Biochemist: A tyrosine stands on a loop of this site, alongside acidic residues and a stretch of helical surface. The target is a SiaC family regulatory phosphoprotein domain-containing protein from Flavobacteriales, and the binder is a nanobody.

The target sequence is: MSTLERNKTKNTPEIKASLTGNKGVIEIVGNSFPENAKSFYADLVDWLKSNEETLKEVEFNSDFHYMASSSLICFLDVLRTAIQIAGDENCTLNWKYEEDDDDILKVGQNFSKILSLKINLIPY

The starting nanobody is: QVQLVESGGGLVQAGGSLRLSCAASGITSSINEEGWYRQAPGKERELVAGIKISRGYTYYADSVKGRFTISRDNAKNTVYLQMNSLKPEDTAVYYCAALEIEDDFIIYWGQGTQVTVSS

In silico complex, binder last:
């Protein structure tokens, strides 16, 4: 399926994933504390895998306002799935964070330490 | 090393209340968040509530919002879950969790405490 859309809720982010040519662009905005994070993020993992023969480049644009630990671990798995499919040199994470949100900044900094994809930390 | 010990579980009638406690030792500045999860028989472990340590921001699963309150006593390194208006579907083992962010992401789990809500 060439697109994935999920509306924002109080507990879950808006997700828009689209494929143009060989490039996947994934937009994620909002809070992430779903009751079952694995089930929620399975949609993104499945979208990536269903397009694995087409995806050569993946860009994530993330603006998490609040993020539960279970969501952090599941999103890490989403990122690793994209890296497996397109290669780390072809994946980018644009990690947006409020300047006074040390918790979200710290998560982005640690992704930079443990992952090999390009990560841009973008304050707002 | 972070160690988490839950207490306060038990048997309660529907509509009743319980207060769970999670005493933590070994807490460092690299611990970002503490929370409560639950697991009913035959189900996956699910989020109940969490608290970000730095800003005190709290969040709740929809199934418990308005009935449960998470809070933290920083002096005692103890996280509480006040559970009001309990329902039979709240029956589960409740686990305390702490997220450490340093060189990797590590979730520490307690041993769990049983909560049983009878009709």

How do we judge a substitution?

Structural biologist: Each design is compared with the template, the best design so far, from which it is made. Every structure, and every gain, loss or tie, is computed rather than measured. Numbering is sequential along each chain, with no antibody scheme.

Biochemist: What does Y59S do, in CDR2?

Structural biologist: It is disfavored by the calculation. Tyr59 rests against the target's Phe33 and Ala68. Serine keeps Phe33, loses Ala68 and hydrogen bonds to target Tyr66, as the binder's Glu33 now does too. The new bonds apparently do not compensate for the altered packing, and the starting sequence remains the template.

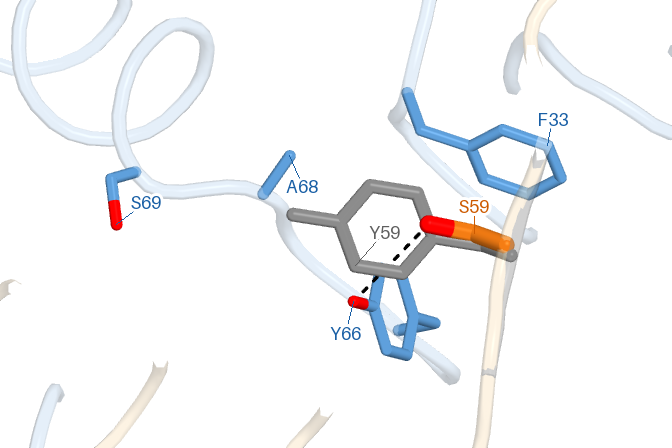
Y59S is shown with the old side chain in gray, the new one in orange, and target Phe33, Tyr66 and Ala68 in blue. Here and below, any dashes link polar atoms that lie close in one sampled model; the text follows the consensus of the predictions, so the two can differ.

Biochemist: And F105H, in CDR3?

Structural biologist: The calculation strongly disfavors it. Phe105 lies on a largely hydrophobic helical patch made of target Leu72, Val107, Asn110, Phe111 and Ile114. The histidine design cannot be placed reliably, so its contacts are unknown. A smaller, more polar ring probably suits that surface poorly.

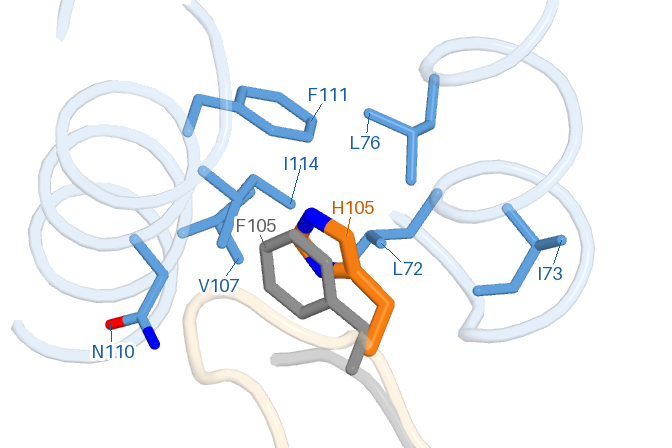
F105H is overlaid on the template's pose, near target Leu72, Val107, Phe111 and Ile114.

Biochemist: How does G50N fare, in CDR2?

Structural biologist: It is disfavored. Gly50 has no consistent contact with the target, whereas asparagine hydrogen bonds to target Tyr66. Binder Ser63 also gains a backbone bond to target Glu35, but the binder's Leu47, Arg55 and Tyr57 lose contacts with target Glu35, Asp101 and Tyr66, respectively. Adding a side chain here may unsettle the surrounding fit.

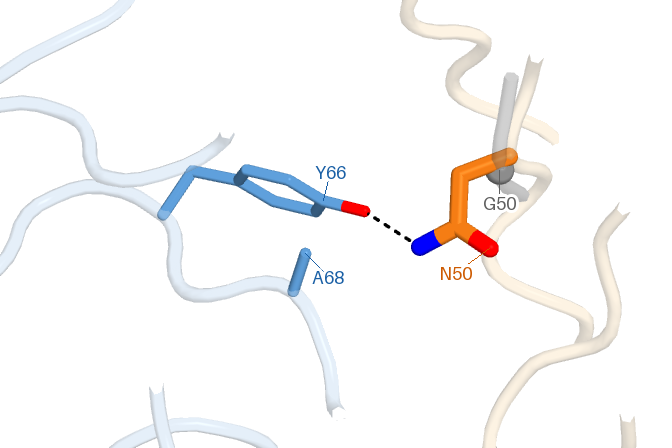
G50N is shown with target Tyr66 and Ala68.

Biochemist: What about D103G, in the binder's CDR3?

Structural biologist: This design is favored by the calculation and becomes the template. The binder's aspartate only grazes target Asn110, Lys113 and Ile114. Glycine makes a backbone hydrogen bond to Asn110, replacing one from binder Glu102. Its flexibility may let the loop settle more comfortably against the helix, while shedding a charge that has no firm partner.

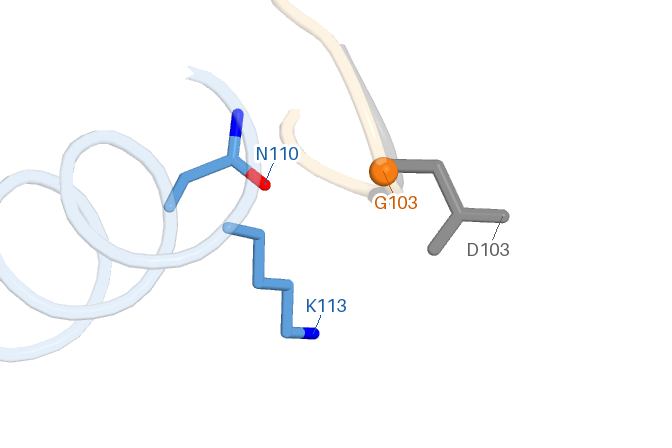
D103G is shown with target Asn110 and Lys113.

Biochemist: With Gly103 in place, what comes of N32Y, in CDR1?

Structural biologist: The calculation favors it, so the template now carries D103G+N32Y. Asn32 leans on the target's Asp103. Tyrosine keeps that contact, reaches target Leu72 and Val107, and hydrogen bonds to the backbone of target Met67, a partner that binder Lys52 gives up. The binder's Leu99 and Phe105 gain contacts with target Leu72 and Leu76, respectively, though its Arg38 loses a salt bridge to target Glu35. A long aromatic side chain with a polar tip seems well matched to hydrophobic residues lying beside accessible backbone.

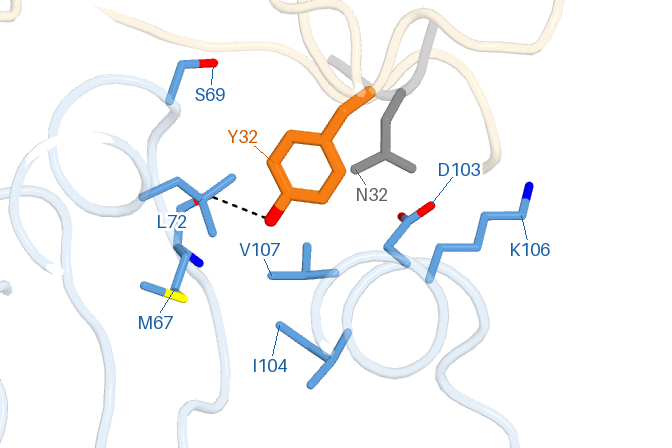
N32Y is shown with target Met67, Leu72, Asp103 and Val107.

Biochemist: How does K52I compare, in CDR2?

Structural biologist: It comes out disfavored. Lys52 now only brushes target Met67 and Asp103, and isoleucine sits against Tyr66 instead. Meanwhile, binder Glu33 loses its contact with target Ala68 and its bond to the Ser69 backbone, and binder Phe105 leaves target Leu76. The branched side chain may shift the binder enough to cost more than it adds.

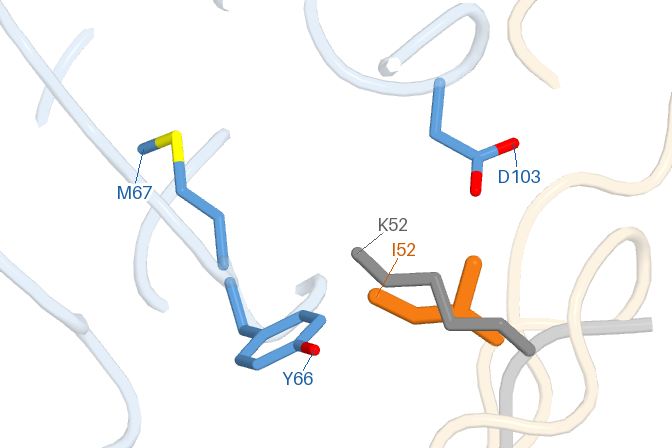
K52I is shown with target Tyr66, Met67 and Asp103.

Biochemist: What happens with Y32D?

Structural biologist: It is strongly disfavored by the calculation. Aspartate forms a salt bridge with target Lys106, but also brings a negative charge close to target Asp103. The tyrosine's contacts with Met67, Leu72 and Val107 disappear, and binder Leu99 separates from Leu72. Lost packing and charge repulsion probably both contribute.

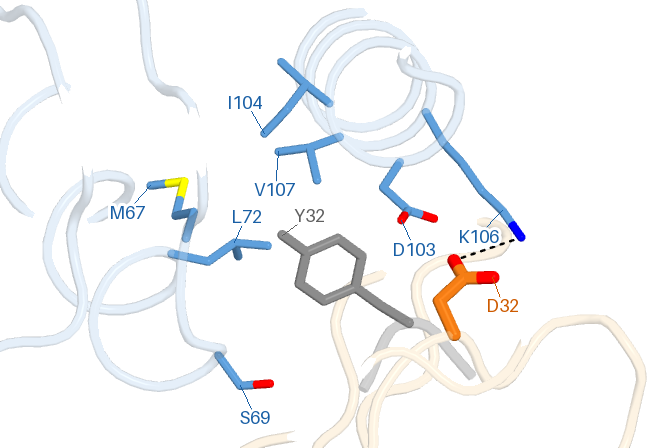
Y32D is shown with target Met67, Leu72, Asp103 and Lys106.

Biochemist: And Y32V?

Structural biologist: That is heavily disfavored too. Valine touches target Lys106 in place of the tyrosine's partners, and binder Leu99 again loses target Leu72. The binder's Arg38 and Lys52 recover their earlier bonds, and its Tyr60 backbone bonds to target Asn11, without rescuing the design. Since valine is uncharged, the problem it shares with aspartate is probably short reach.

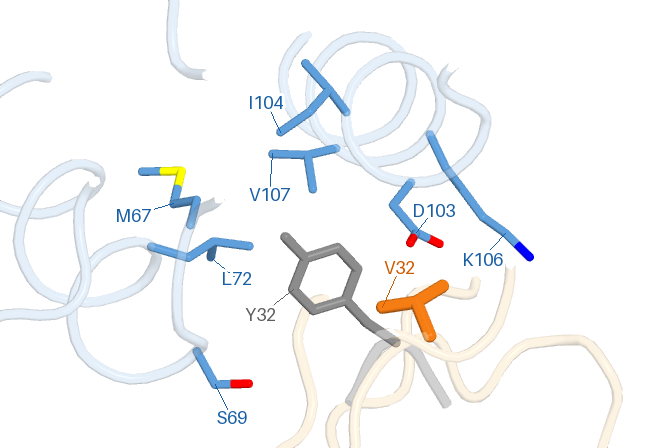
Y32V is shown with target Leu72, Asp103, Lys106 and Val107.

Biochemist: What is the effect of R55G, in CDR2?

Structural biologist: The calculation is essentially indifferent, so the template stays. Arg55 forms a salt bridge with target Asp101, while glycine makes no lasting contact. Binder Lys52 picks up a salt bridge with target Asp103, which may offset the loss.

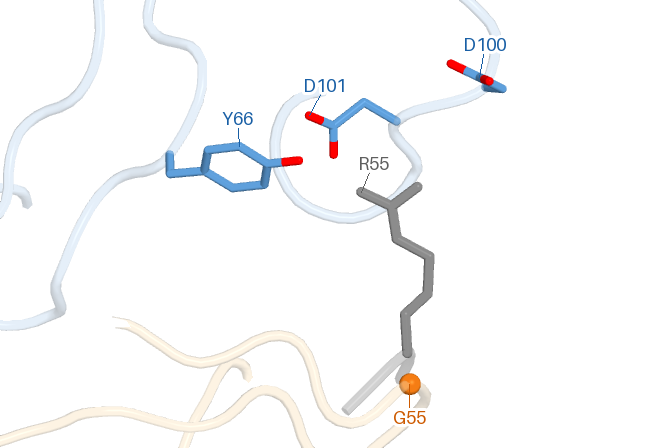
R55G is shown with target Tyr66, Asp100 and Asp101.

Biochemist: And D104S, in CDR3?

Structural biologist: It is neither favored nor disfavored. Binder Asp104 pairs with target Arg80, whereas serine merely skims target Ile114. That salt bridge seems to add little, as often happens when water competes for both charges.

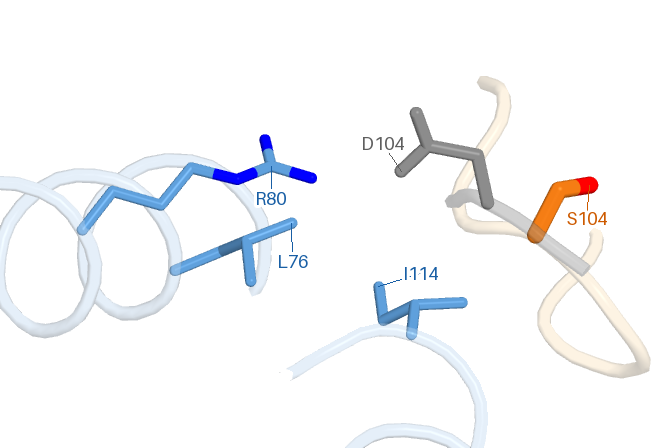
D104S is shown with target Leu76, Arg80 and Ile114.

Biochemist: Back in CDR2, what does Y59N give?

Structural biologist: A result about level with the template. Asparagine keeps the contact with target Phe33 and trades Ala68 for Tyr66. The binder's Glu33 and Lys52 also engage Tyr66 as its Tyr57 lets go, and its Tyr32 settles against target Met67. So the ring at position 59 appears dispensable here. The contacts do not clearly explain why serine fares worse, and the two designs come from different templates.

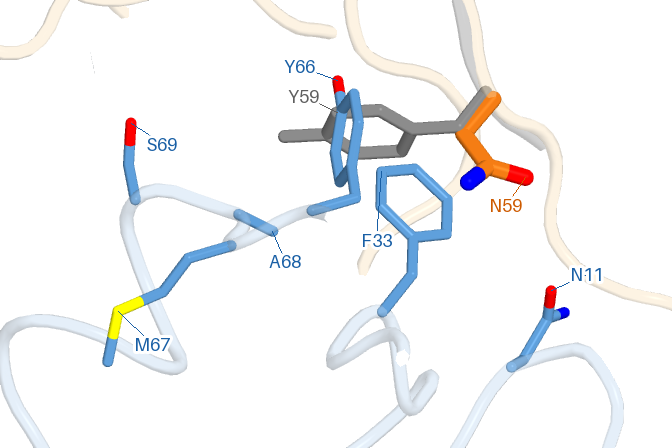
Y59N is shown with target Phe33, Tyr66 and Ala68.

Biochemist: How about I101M, in CDR3?

Structural biologist: The calculation has no real preference. Ile101 lies against target Lys106, and methionine keeps that contact while extending to Val107. The extra packing may be balanced by the cost of ordering a more flexible side chain.

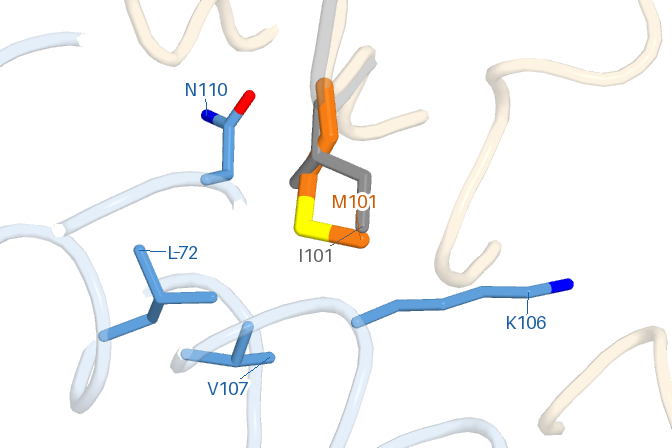
I101M is shown with target Lys106, Val107 and Asn110.

Biochemist: What does Y57I do, in CDR2?

Structural biologist: It leaves the estimate about the same. Both tyrosine and isoleucine rest on target Tyr66, which suggests that a nonpolar surface is enough here, with or without a ring.

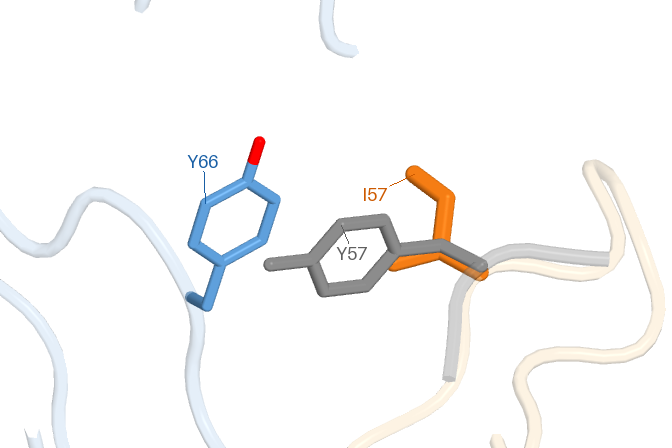
Y57I is shown with target Tyr66.

Biochemist: And E102K, a charge reversal in CDR3?

Structural biologist: It is effectively neutral. Glu102 has only a glancing contact with target Asn110, and lysine finds no regular partner. Binder Ile101 gains a contact with Asn110, while binder Phe105 loses target Leu76. The side chain is probably too peripheral for its charge to matter.

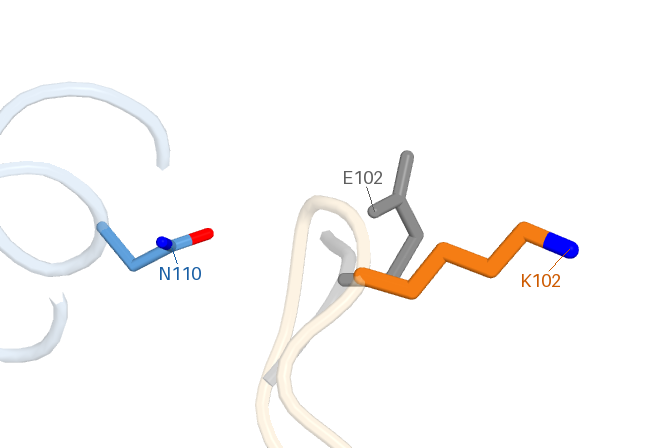
E102K is shown with target Asn110.

Biochemist: Where does D104N come out?

Structural biologist: Roughly even with the template. Asparagine gives up the salt bridge to target Arg80 and only brushes Asn110 and Ile114, and binder Phe105 again loses target Leu76. As with serine, the negative charge looks optional.

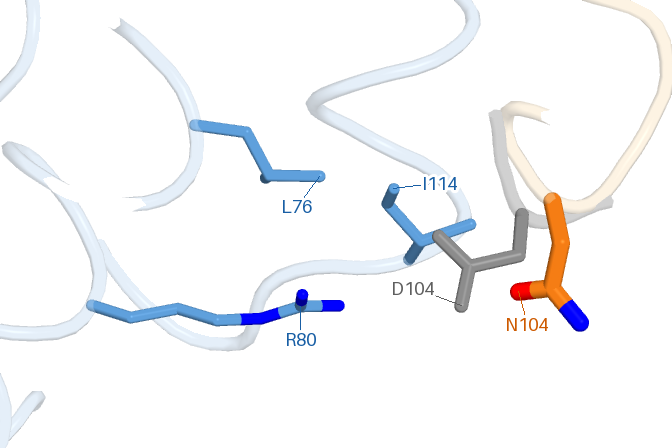
D104N is shown with target Leu76, Arg80 and Ile114.

Biochemist: What about Y32F, in CDR1?

Structural biologist: The calculation disfavors it. Phenylalanine still contacts target Asp103 and Val107, but has no hydroxyl for the Met67 backbone, which bonds to binder Lys52 instead. Both the ring and binder Leu99 lose target Leu72. The penalty is smaller than with valine or aspartate, suggesting that the ring supplies useful packing and the hydroxyl helps hold it in position.

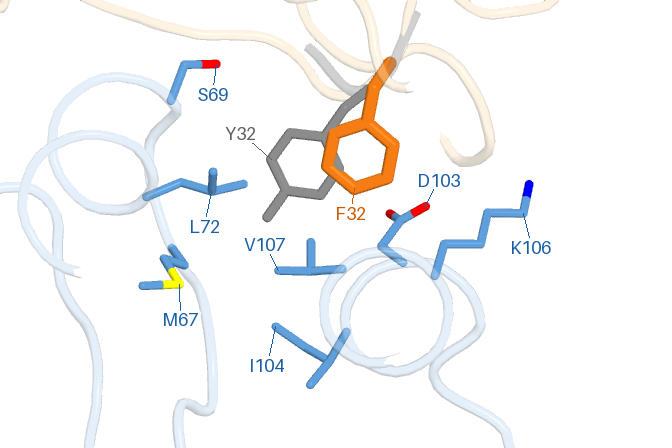
Y32F is shown with target Met67, Leu72, Asp103 and Val107.

Biochemist: And S54N, in CDR2?

Structural biologist: It makes no appreciable difference, and the template is kept. Ser54 hydrogen bonds to target Asp103, which asparagine scarcely contacts. That bond seems to contribute little by itself.

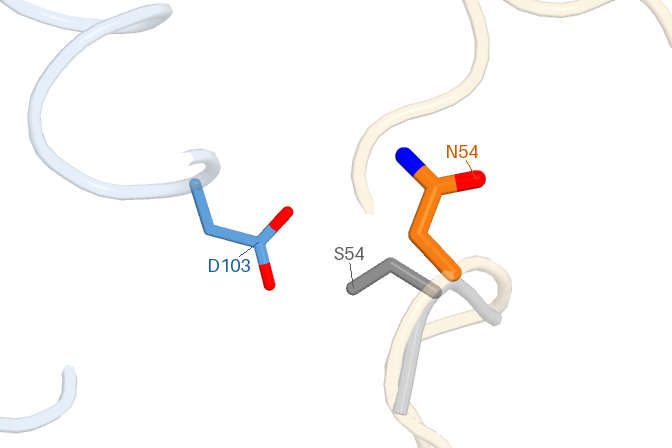
S54N is shown with target Asp103.

Biochemist: Which design is best overall?

Structural biologist: It is N32Y+D103G, which the calculation strongly favors over the start, with a confidently predicted interface.

Its sequence is: QVQLVESGGGLVQAGGSLRLSCAASGITSSIYEEGWYRQAPGKERELVAGIKISRGYTYYADSVKGRFTISRDNAKNTVYLQMNSLKPEDTAVYYCAALEIEGDFIIYWGQGTQVTVSS

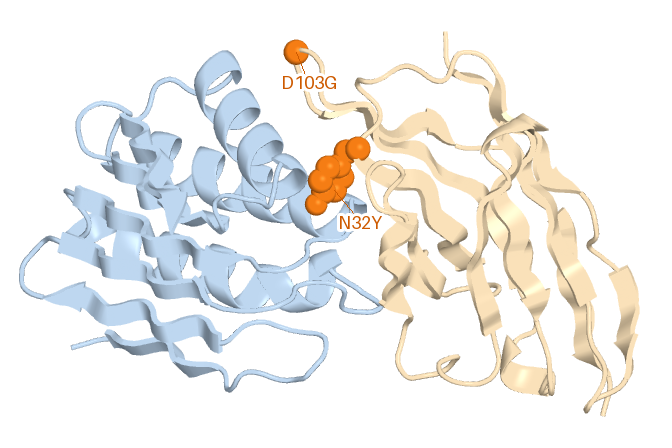
The whole final complex shows the target in pale blue and the binder in pale orange, with N32Y+D103G marked by orange spheres.

Biochemist: So what does this target want from a binder?

Structural biologist: The predictions favor aromatic side chains on its hydrophobic helical surface. Binder Phe105 covers the patch around target Val107, Phe111 and Ile114, while binder Tyr32 reaches target Leu72 and Val107 and bonds to the Met67 backbone. They also favor glycine over aspartate at binder position 103, where the backbone meets target Asn110.

Around these, the binder's Glu33 and Tyr37 bond to target Ser69 and Ser70, and its Leu47 lies against target Phe33 and Glu35. No design alters those positions, so their importance is untested. Binder positions 54, 55, 57, 101, 102 and 104 tolerate the substitutions tried, even where a salt bridge is lost.

For predicted binding, the main things to avoid are histidine at binder position 105 and short side chains at 32. Smaller penalties come with phenylalanine at 32, asparagine at 50, isoleucine at 52 and serine at 59. The last three each add a contact with target Tyr66, so the predictions favor preserving the surrounding fit over simply gaining another contact there.